# Substitutions in a nanobody against a cupin domain protein

The starting design is a nanobody (VHH) with this sequence: QWQLVESGGGLVQAGGSLRLSCTASGFTVSDAINGWYRQTAGNEREWVAFIDQDGDTFYADSVKGRFTISRDNAKNTVYLQMNSLKPEDTAVYYCAAIVFTPVGGDEEINDYWGQGTPVTVSS

Its target is a cupin domain-containing protein from Verrucomicrobiota, or possibly one domain of it: MNTLLSPTEPGHLSLLAPVATTTHGIVSRAVITTPALRLTLFHFAVGQELSEHTSKARAIVQILTGGCRFTVNGTAHELRAGDLLAMPPRAPHSVFATEAFSMLLTQITEPAATETAAPAATAAPSAR

The two are predicted to dock like this:
Amino acid sequence: MNTLLSPTEPGHLSLLAPVATTTHGIVSRAVITTPALRLTLFHFAVGQELSEHTSKARAIVQILTGGCRFTVNGTAHELRAGDLLAMPPRAPHSVFATEAFSMLLTQITEPAATETAAPAATAAPSAR
Amino acid sequence: QWQLVESGGGLVQAGGSLRLSCTASGFTVSDAINGWYRQTAGNEREWVAFIDQDGDTFYADSVKGRFTISRDNAKNTVYLQMNSLKPEDTAVYYCAAIVFTPVGGDEEINDYWGQGTPVTVSS
């Protein structure tokens, strides 16, 4: 029971529905997880920060409420509700909540460089 | 509370090697994104290397081919092997971890930082 939607059945939810807002932290919840796709909903309290890091997934960030400073490859993007940011694989990035905000992170696991054998995709839910 | 303890810094001559260690307590390093950063006086802290939960590694261009990040899960420790050191590598090196903690159906996400270990590379 770790995702909000089933990966094998039709479903819907409102990403803008009122939820309890954390007052001092960063919280995430998996919306859908499949071998190729991960959707994760994040809520940041104002002033929260994720330090610069990178991942192998292609990612799309959509700001749902509030606003943040999202830095990718050293370039800061001031984002607010309705904005979308695309990140190529392996781009270093960091996030600072300029106000309490929420975002949807979509991560695509693209096929690894293919050798003669099918690559074993790592199933860790951790790439962010 | 969670801790990261760095060790292994010091003075080394150019061309030499050092291995930095970062031992975690309170969480398991294989469940985190672990990284090394460095900072010289008057400059912003810059990332150096990361290792994710899958064991995939990432390096800044300035250290690629000379530095290697790794982890030893039995010792709950992350390492940075620094070879072919240059005076430009002189900095305070920090380890950090982005830790994901299950709370009900959610995950809490926290950054943890070590205190830093100075490295000086003499010419």
């Amino acid at each position: 029971m770790n995702t909000l939607l089933s990966p094998t059945e039709p479903g819907h939810l409102s990403l803008l529905a009122p939820v309890a807002t954390t007052t001092h932290g960063i919280v995430s919840r998996a919306v859908i997880t499949t071998p190729a796709l991960r959707l994760t909903l994040f809520h940041f309290a104002v002033g929260q920060e994720l330090s610069e890091h990178t991942s192998k997934a292609r990612a799309i960030v959509q700001i749902l409420t509030g606003g943040c400073r999202f830095t990718v490859n050293g370039t800061a993007h001031e984002l607010r509700a309705g904005d979308l940011l695309a990140m190529p694989p392996r781009a270093p990035h960091s996030v600072f909540a300029t106000e309490a905000f929420s975002m949807l992170l979509t991560q695509i696991t693209e096929p690894a460089a293919t050798e003669t054998a099918a690559p074993a995709a790592t199933a860790a839910p951790s790439a962010r | 509370q969670w801790q990261l303890v760095e060790s292994g810094g010091g003075l080394v001559q150019a061309g030499g090697s050092l291995r930095l260690s970062c031992t975690a307590s309170g969480f398991t390093v294989s469940d985190a994104i672990n990284g090394w950063y460095r900072q010289t006086a008057g400059n912003e802290r810059e990332w150096v290397a990361f290792i994710d939960q899958d064991g995939d590694t990432f390096y800044a261009d300035s250290v690629k081919g000379r530095f290697t990040i790794s982890r030893d899960n039995a010792k709950n420790t992350v390492y940075l092997q620094m070879n072919s050191l240059k005076p430009e590598d002189t900095a305070v090196y920090y380890c950090a971890a982005i830790v994901f903690t299950p709370v009900g159906g959610d995950e809490e996400i926290n950054d943890y930082w070590g205190q830093g270990t100075p490295v000086t590379v003499s010419s």

All structures and effects on binding described here come from computation, not experiment. Numbering is sequential along each chain rather than by an antibody scheme, and residues belong to the nanobody unless marked as the target's.

CDR3 lies along a target strand, with Glu107 and Ile109 making backbone hydrogen bonds to target Ser28 and Ile26. Asp106 forms a salt bridge with target Arg29, and Asp111 hydrogen-bonds to target Ser51. Ile33, Tyr37, Phe50, Asp56, Phe58 and Ile98 gather around the target loop running from Glu52 to Lys56. Each variant is compared with its parent, the best design up to that point.

## p.Asp54Trp and p.Ile98His

With p.Asp54Trp in CDR2 and p.Ile98His in CDR3, the variant ranks far lower than the starting design. In the parent, Asp54 only grazes target Lys56 and Ser126, while Ile98 rests against target His53. The variant cannot be placed reliably on the target, so its contacts offer no explanation, and either substitution could be responsible.

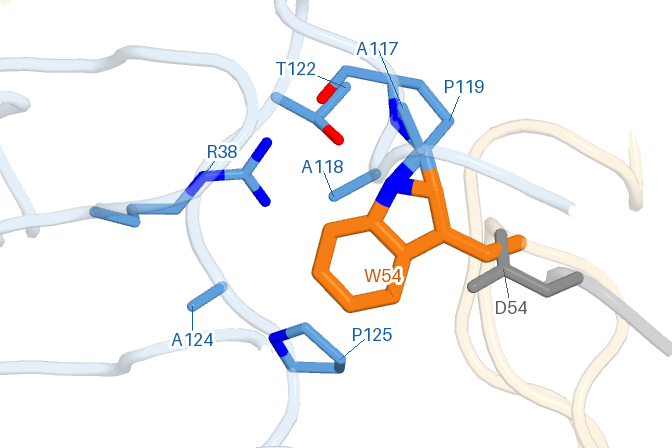
Close-up of p.Asp54Trp, with the old side chain gray, the new one orange and target residues, including Arg38, Pro119 and Pro125, blue. Here and below, any dashes link polar atoms that lie close in one sampled model; some don't hold up in repeat predictions, and the text doesn't count them.

## p.Gly105Asp

In CDR3, p.Gly105Asp is predicted to boost binding, and this variant becomes the parent. Glycine makes only glancing contact with target Asn2 and Arg29. Aspartate settles against both, adding a salt bridge and a hydrogen bond from its backbone to the arginine. Asp106 gives up its own bridge to that arginine, so the gain may reflect a closer fit around the same positive charge.

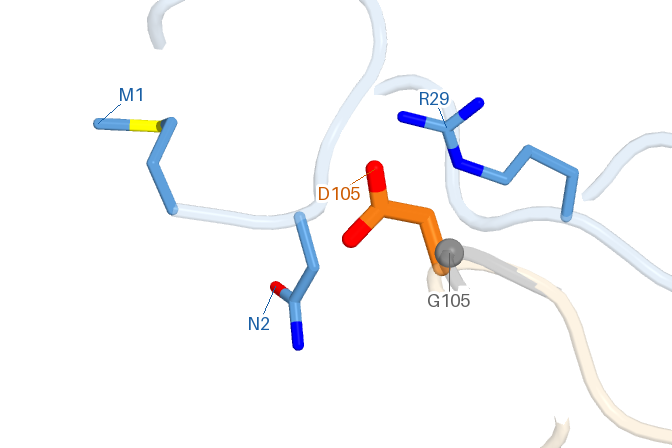
The p.Gly105Asp site with target Met1, Asn2 and Arg29.

## p.Glu107Tyr

Predicted affinity is about the same with p.Glu107Tyr, so the parent stays. Tyrosine keeps the backbone hydrogen bond to target Ser28 and adds contact with target Met1. Elsewhere, Ile33 loses target Ala127 and Ile98 loses target Leu50. A bond between backbones needs no particular side chain, which probably explains the tolerance.

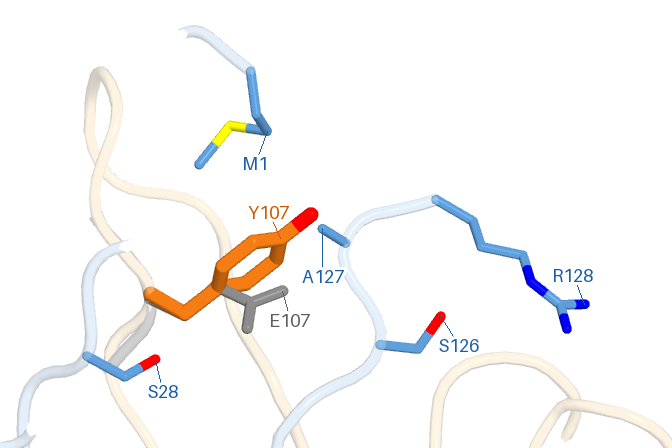
View of p.Glu107Tyr with target Met1, Ser28 and Arg128.

## p.Phe100Thr

The CDR3 substitution p.Phe100Thr ranks lower and is dropped. Phenylalanine lies against target Arg128, whereas threonine finds no lasting partner. Glu107 gains a hydrogen bond to target Ser28, and Ile33 loses target Ala127. An aromatic ring offers arginine a broad, electron-rich surface that a small polar side chain presumably cannot replace.

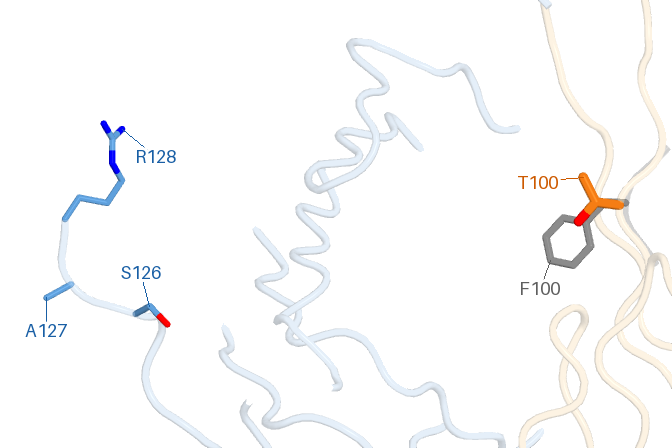
The p.Phe100Thr site with target Ser126, Ala127 and Arg128.

## p.Phe58Met

By the model, p.Phe58Met in CDR2 makes the nanobody less likely to bind, and the parent is retained. The ring spans target Thr54, Ser55, Lys56 and Arg90, but methionine reaches only the arginine. Giving up that surface with no new polar interaction in exchange is the likely cost.

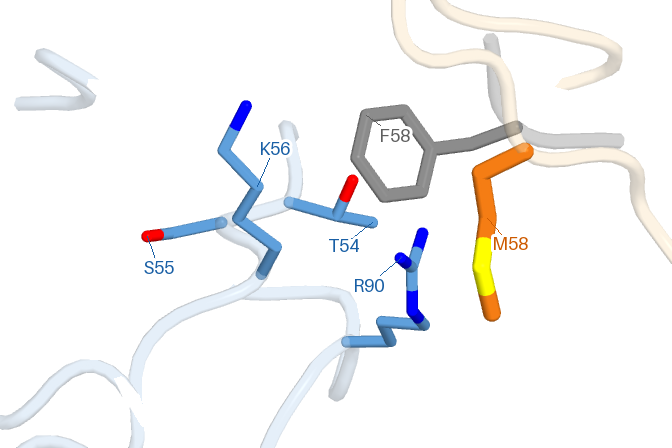
Close-up of p.Phe58Met with target Thr54, Ser55, Lys56 and Arg90.

## p.Phe100Met and p.Asp105Glu

Together, p.Phe100Met and p.Asp105Glu lower predicted affinity, and neither is kept. Methionine, like threonine before it, fails to hold the contact with target Arg128. The longer Glu105 preserves the interactions with target Arg29 but no longer meets target Asn2. Ile33 also loses target Ala127, and Ile98 loses target Leu50. The result fits a preference for a ring at position 100, although the two effects cannot be separated.

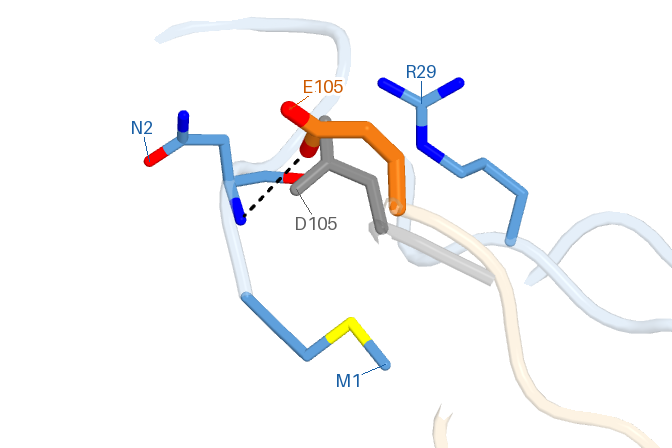
View of p.Asp105Glu with target Met1, Asn2 and Arg29.

## p.Asp106Phe and p.Glu107His

The variant carrying p.Asp106Phe and p.Glu107His ranks about level with the parent, which remains in place. Position 106 trades target Val27 for target Val19, Ala20 and Arg29. His107 touches target Met1 and keeps the backbone pairing with target Ser28. Meanwhile Ile33, Phe50 and Asp105 lose contact with target Ala127, Thr54 and Asn2, respectively, so gains and losses may cancel.

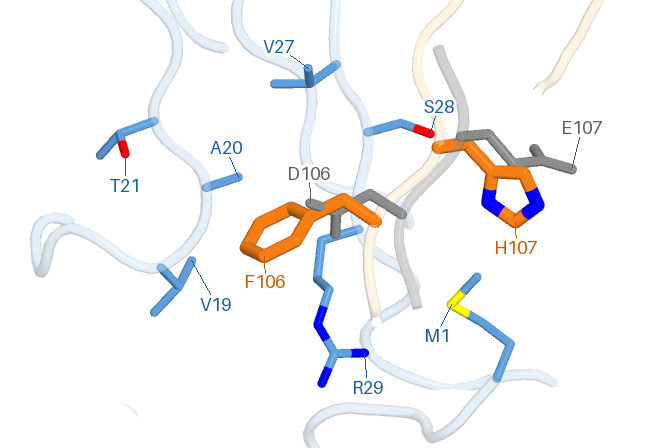
Close-up of p.Asp106Phe and p.Glu107His with target Met1, Val19, Ala20 and Val27 through Arg29.

## p.Phe58Asp and p.Asp111Asn

Combining p.Phe58Asp with p.Asp111Asn gives higher predicted affinity, and both are carried forward. Asp58 covers less of the target than the ring does, but unlike methionine it hydrogen-bonds to target Thr54 and forms a salt bridge with target Arg90. Asp56 switches its own bridge from target Lys56 to that arginine.

In CDR3, Asn111 keeps the hydrogen bonds to target Ser51 and extends its contact to target Glu49 and Leu50. A neutral amide may sit more easily than an acid beside that glutamate. Tyr37 gains a hydrogen bond to target Ser51 as Trp113 loses one. Both substitutions make chemical sense, but neither can be credited alone.

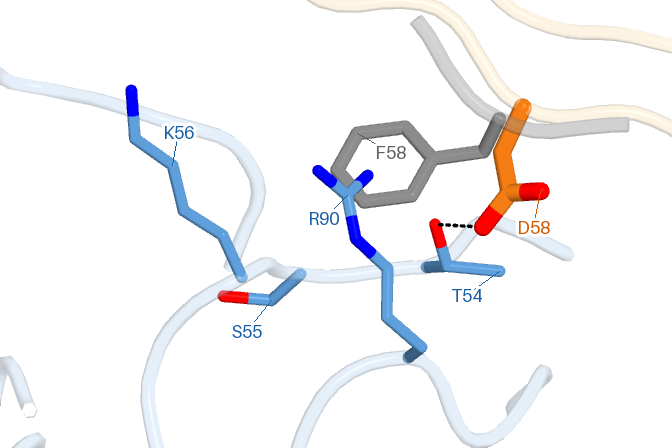
The p.Phe58Asp site with target Thr54, Ser55, Lys56 and Arg90.

## p.Asp105Gly and p.Glu107Gln

The pair p.Asp105Gly and p.Glu107Gln is predicted to diminish binding and is set aside. Glycine keeps the backbone hydrogen bond to target Arg29 but loses the salt bridge, along with the parent's close contact and hydrogen bond with target Asn2. Asp106 resumes its bridge to the arginine, apparently without making up the difference. Gln107 maintains the backbone pairing with target Ser28.

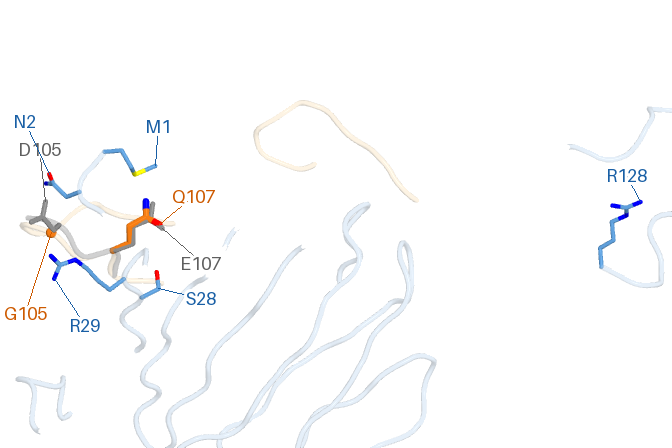
View of p.Asp105Gly and p.Glu107Gln with target Asn2, Ser28 and Arg29.

## p.Glu107Gln

On its own, p.Glu107Gln leaves predicted affinity essentially unchanged and is not adopted. The backbone bond to target Ser28 persists, and glutamine adds contact with target Met1. This points to the removal of Asp105 as the likely cause of the preceding drop.

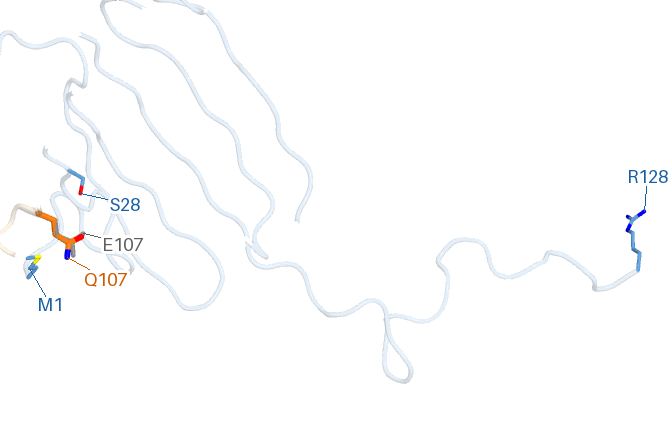
Close-up of p.Glu107Gln with target Met1, Ser28 and Arg128.

## p.Asn111Tyr

With p.Asn111Tyr, predicted affinity is far lower, so asparagine stays. Tyrosine still meets target Leu50 and bonds to the backbone of target Ser51, but loses the bond to that serine's side chain and the contact with target Glu49. In the framework, Tyr37 loses its bond to target Ser51 and its close fit against target Glu52, while Trp47 parts from target Pro92. Although Asp106 regains its bridge to target Arg29, the bulky ring seems to unsettle a whole patch.

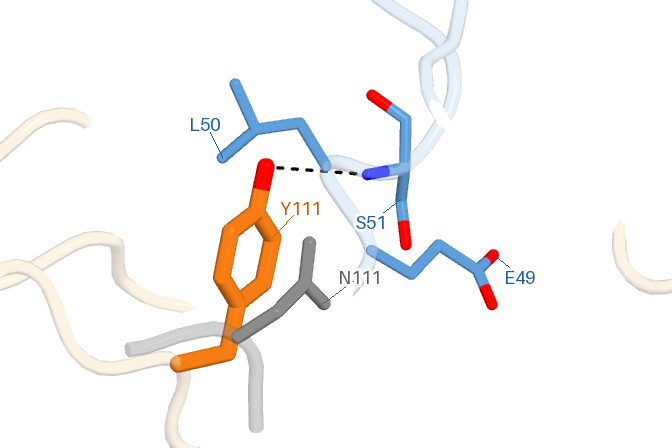
The p.Asn111Tyr site with target Glu49, Leu50 and Ser51.

## p.Asp105Gly and p.Asn111Asp

Restoring two starting residues through p.Asp105Gly and p.Asn111Asp yields a variant that ranks lower, and the parent stands. Gly105 again retains only its backbone bond to target Arg29, whose salt bridge passes to Asp106. Asp111 keeps its bonds to target Ser51 but leaves target Glu49 and Leu50. Tyr37 and Trp113 lose hydrogen bonds to target Ser51 and Glu49, respectively. Repulsion between Asp111 and that glutamate is plausible, but the glycine alone could explain the drop.

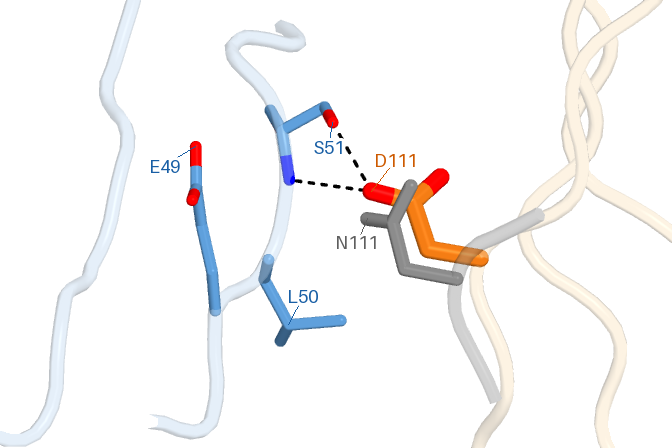
View of p.Asn111Asp with target Glu49, Leu50 and Ser51.

## p.Ile33Leu

In CDR1, p.Ile33Leu makes the design more likely to bind, by the model, and is carried forward. Its own contacts do not explain why: isoleucine sits against target His53, while leucine merely brushes target His53, Ala127 and Arg128. However, Asp52 and Asp54 both gain salt bridges to target Lys56. Moving the side chain's branch point may let CDR2 settle more favorably.

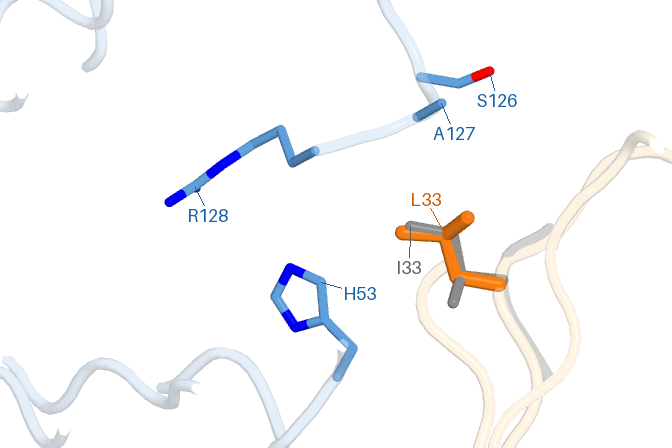
Close-up of p.Ile33Leu with target His53, Ala127 and Arg128.

## p.Asp56Gln

The CDR2 substitution p.Asp56Gln ranks much the same as the parent, which is kept. Glutamine stays against target Lys56 but gives up the salt bridge to target Arg90, while the backbone of Thr57 gains a hydrogen bond to that arginine. With other aspartates nearby, this charge appears dispensable.

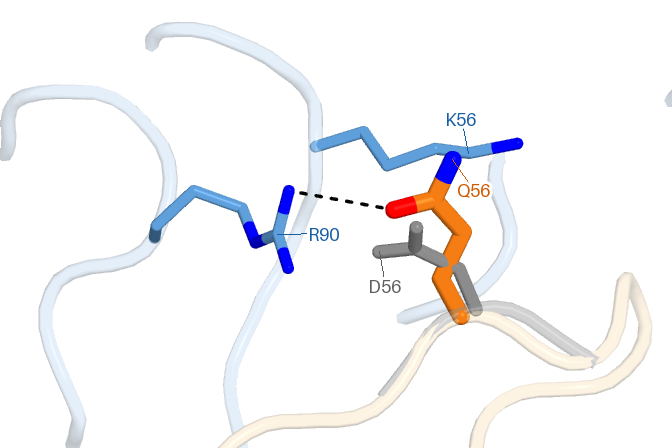
The p.Asp56Gln site with target Lys56 and Arg90.

## p.Asp58Tyr and p.Asp105Asn

Introducing p.Asp58Tyr with p.Asp105Asn is predicted to diminish binding sharply, and neither is retained. Tyr58 touches target Thr54 but lacks the hydrogen bond to it and the bridge to target Arg90. Asn105 remains against target Asn2 and Arg29, without the hydrogen bond to the former or the bridge to the latter. Asp56 shifts its bridge from target Arg90 to Lys56, Asp52 loses its bridge to that lysine, and Trp47 leaves target Thr54. Removing acidic partners from both arginines probably drives the loss, though each substitution's share is unknown.

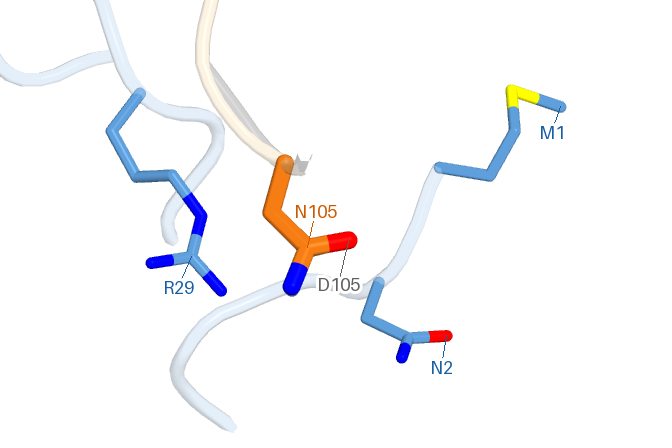
View of p.Asp105Asn with target Met1, Asn2 and Arg29.

## The final design and what this target favors

The best design carries p.Ile33Leu, p.Phe58Asp, p.Gly105Asp and p.Asp111Asn. It ranks far higher than the start, and its interface is predicted with confidence.

Its sequence is: QWQLVESGGGLVQAGGSLRLSCTASGFTVSDALNGWYRQTAGNEREWVAFIDQDGDTDYADSVKGRFTISRDNAKNTVYLQMNSLKPEDTAVYYCAAIVFTPVGDDEEINNYWGQGTPVTVSS

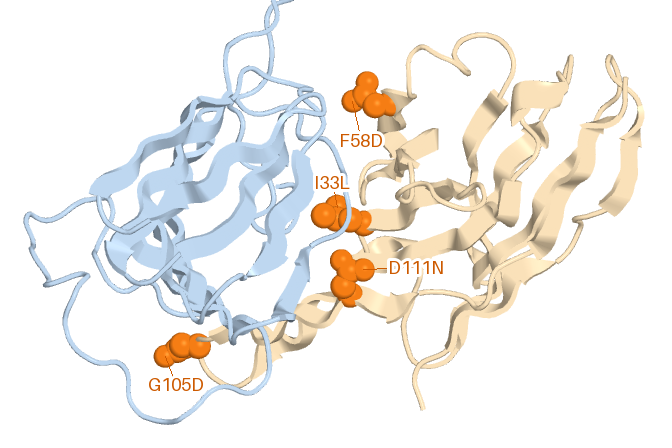
The whole final complex, with the target pale blue, the nanobody pale orange and side chains that differ from the start as orange spheres.

The predictions favor short acidic side chains placed against the target's positive charges. Asp105 at target Arg29 has the clearest support. In CDR2, Asp58 meets target Arg90 and Thr54, while Asp52 and Asp54 meet target Lys56 when leucine occupies position 33. Position 111 suits a compact hydrogen-bonding residue beside target Ser51, with asparagine favored in combination with Asp58.

Around these polar contacts, Tyr37, Trp47, Phe50 and Ile98 supply aromatic and aliphatic surface along target Leu50 to Thr54, and Ile109 lies against target Ile26 and Phe42, though none is varied alone. Position 107 contributes through its backbone and accepts varied side chains, and position 56 tolerates glutamine. Phenylalanine is preferred at 100, even though it is not among the final design's steady contacts.

The predictions argue against a bulky ring at 111, glycine at 105, threonine at 100 and methionine at 58. They also strongly disfavor neutralizing positions 58 and 105 together, or combining tryptophan at 54 with histidine at 98.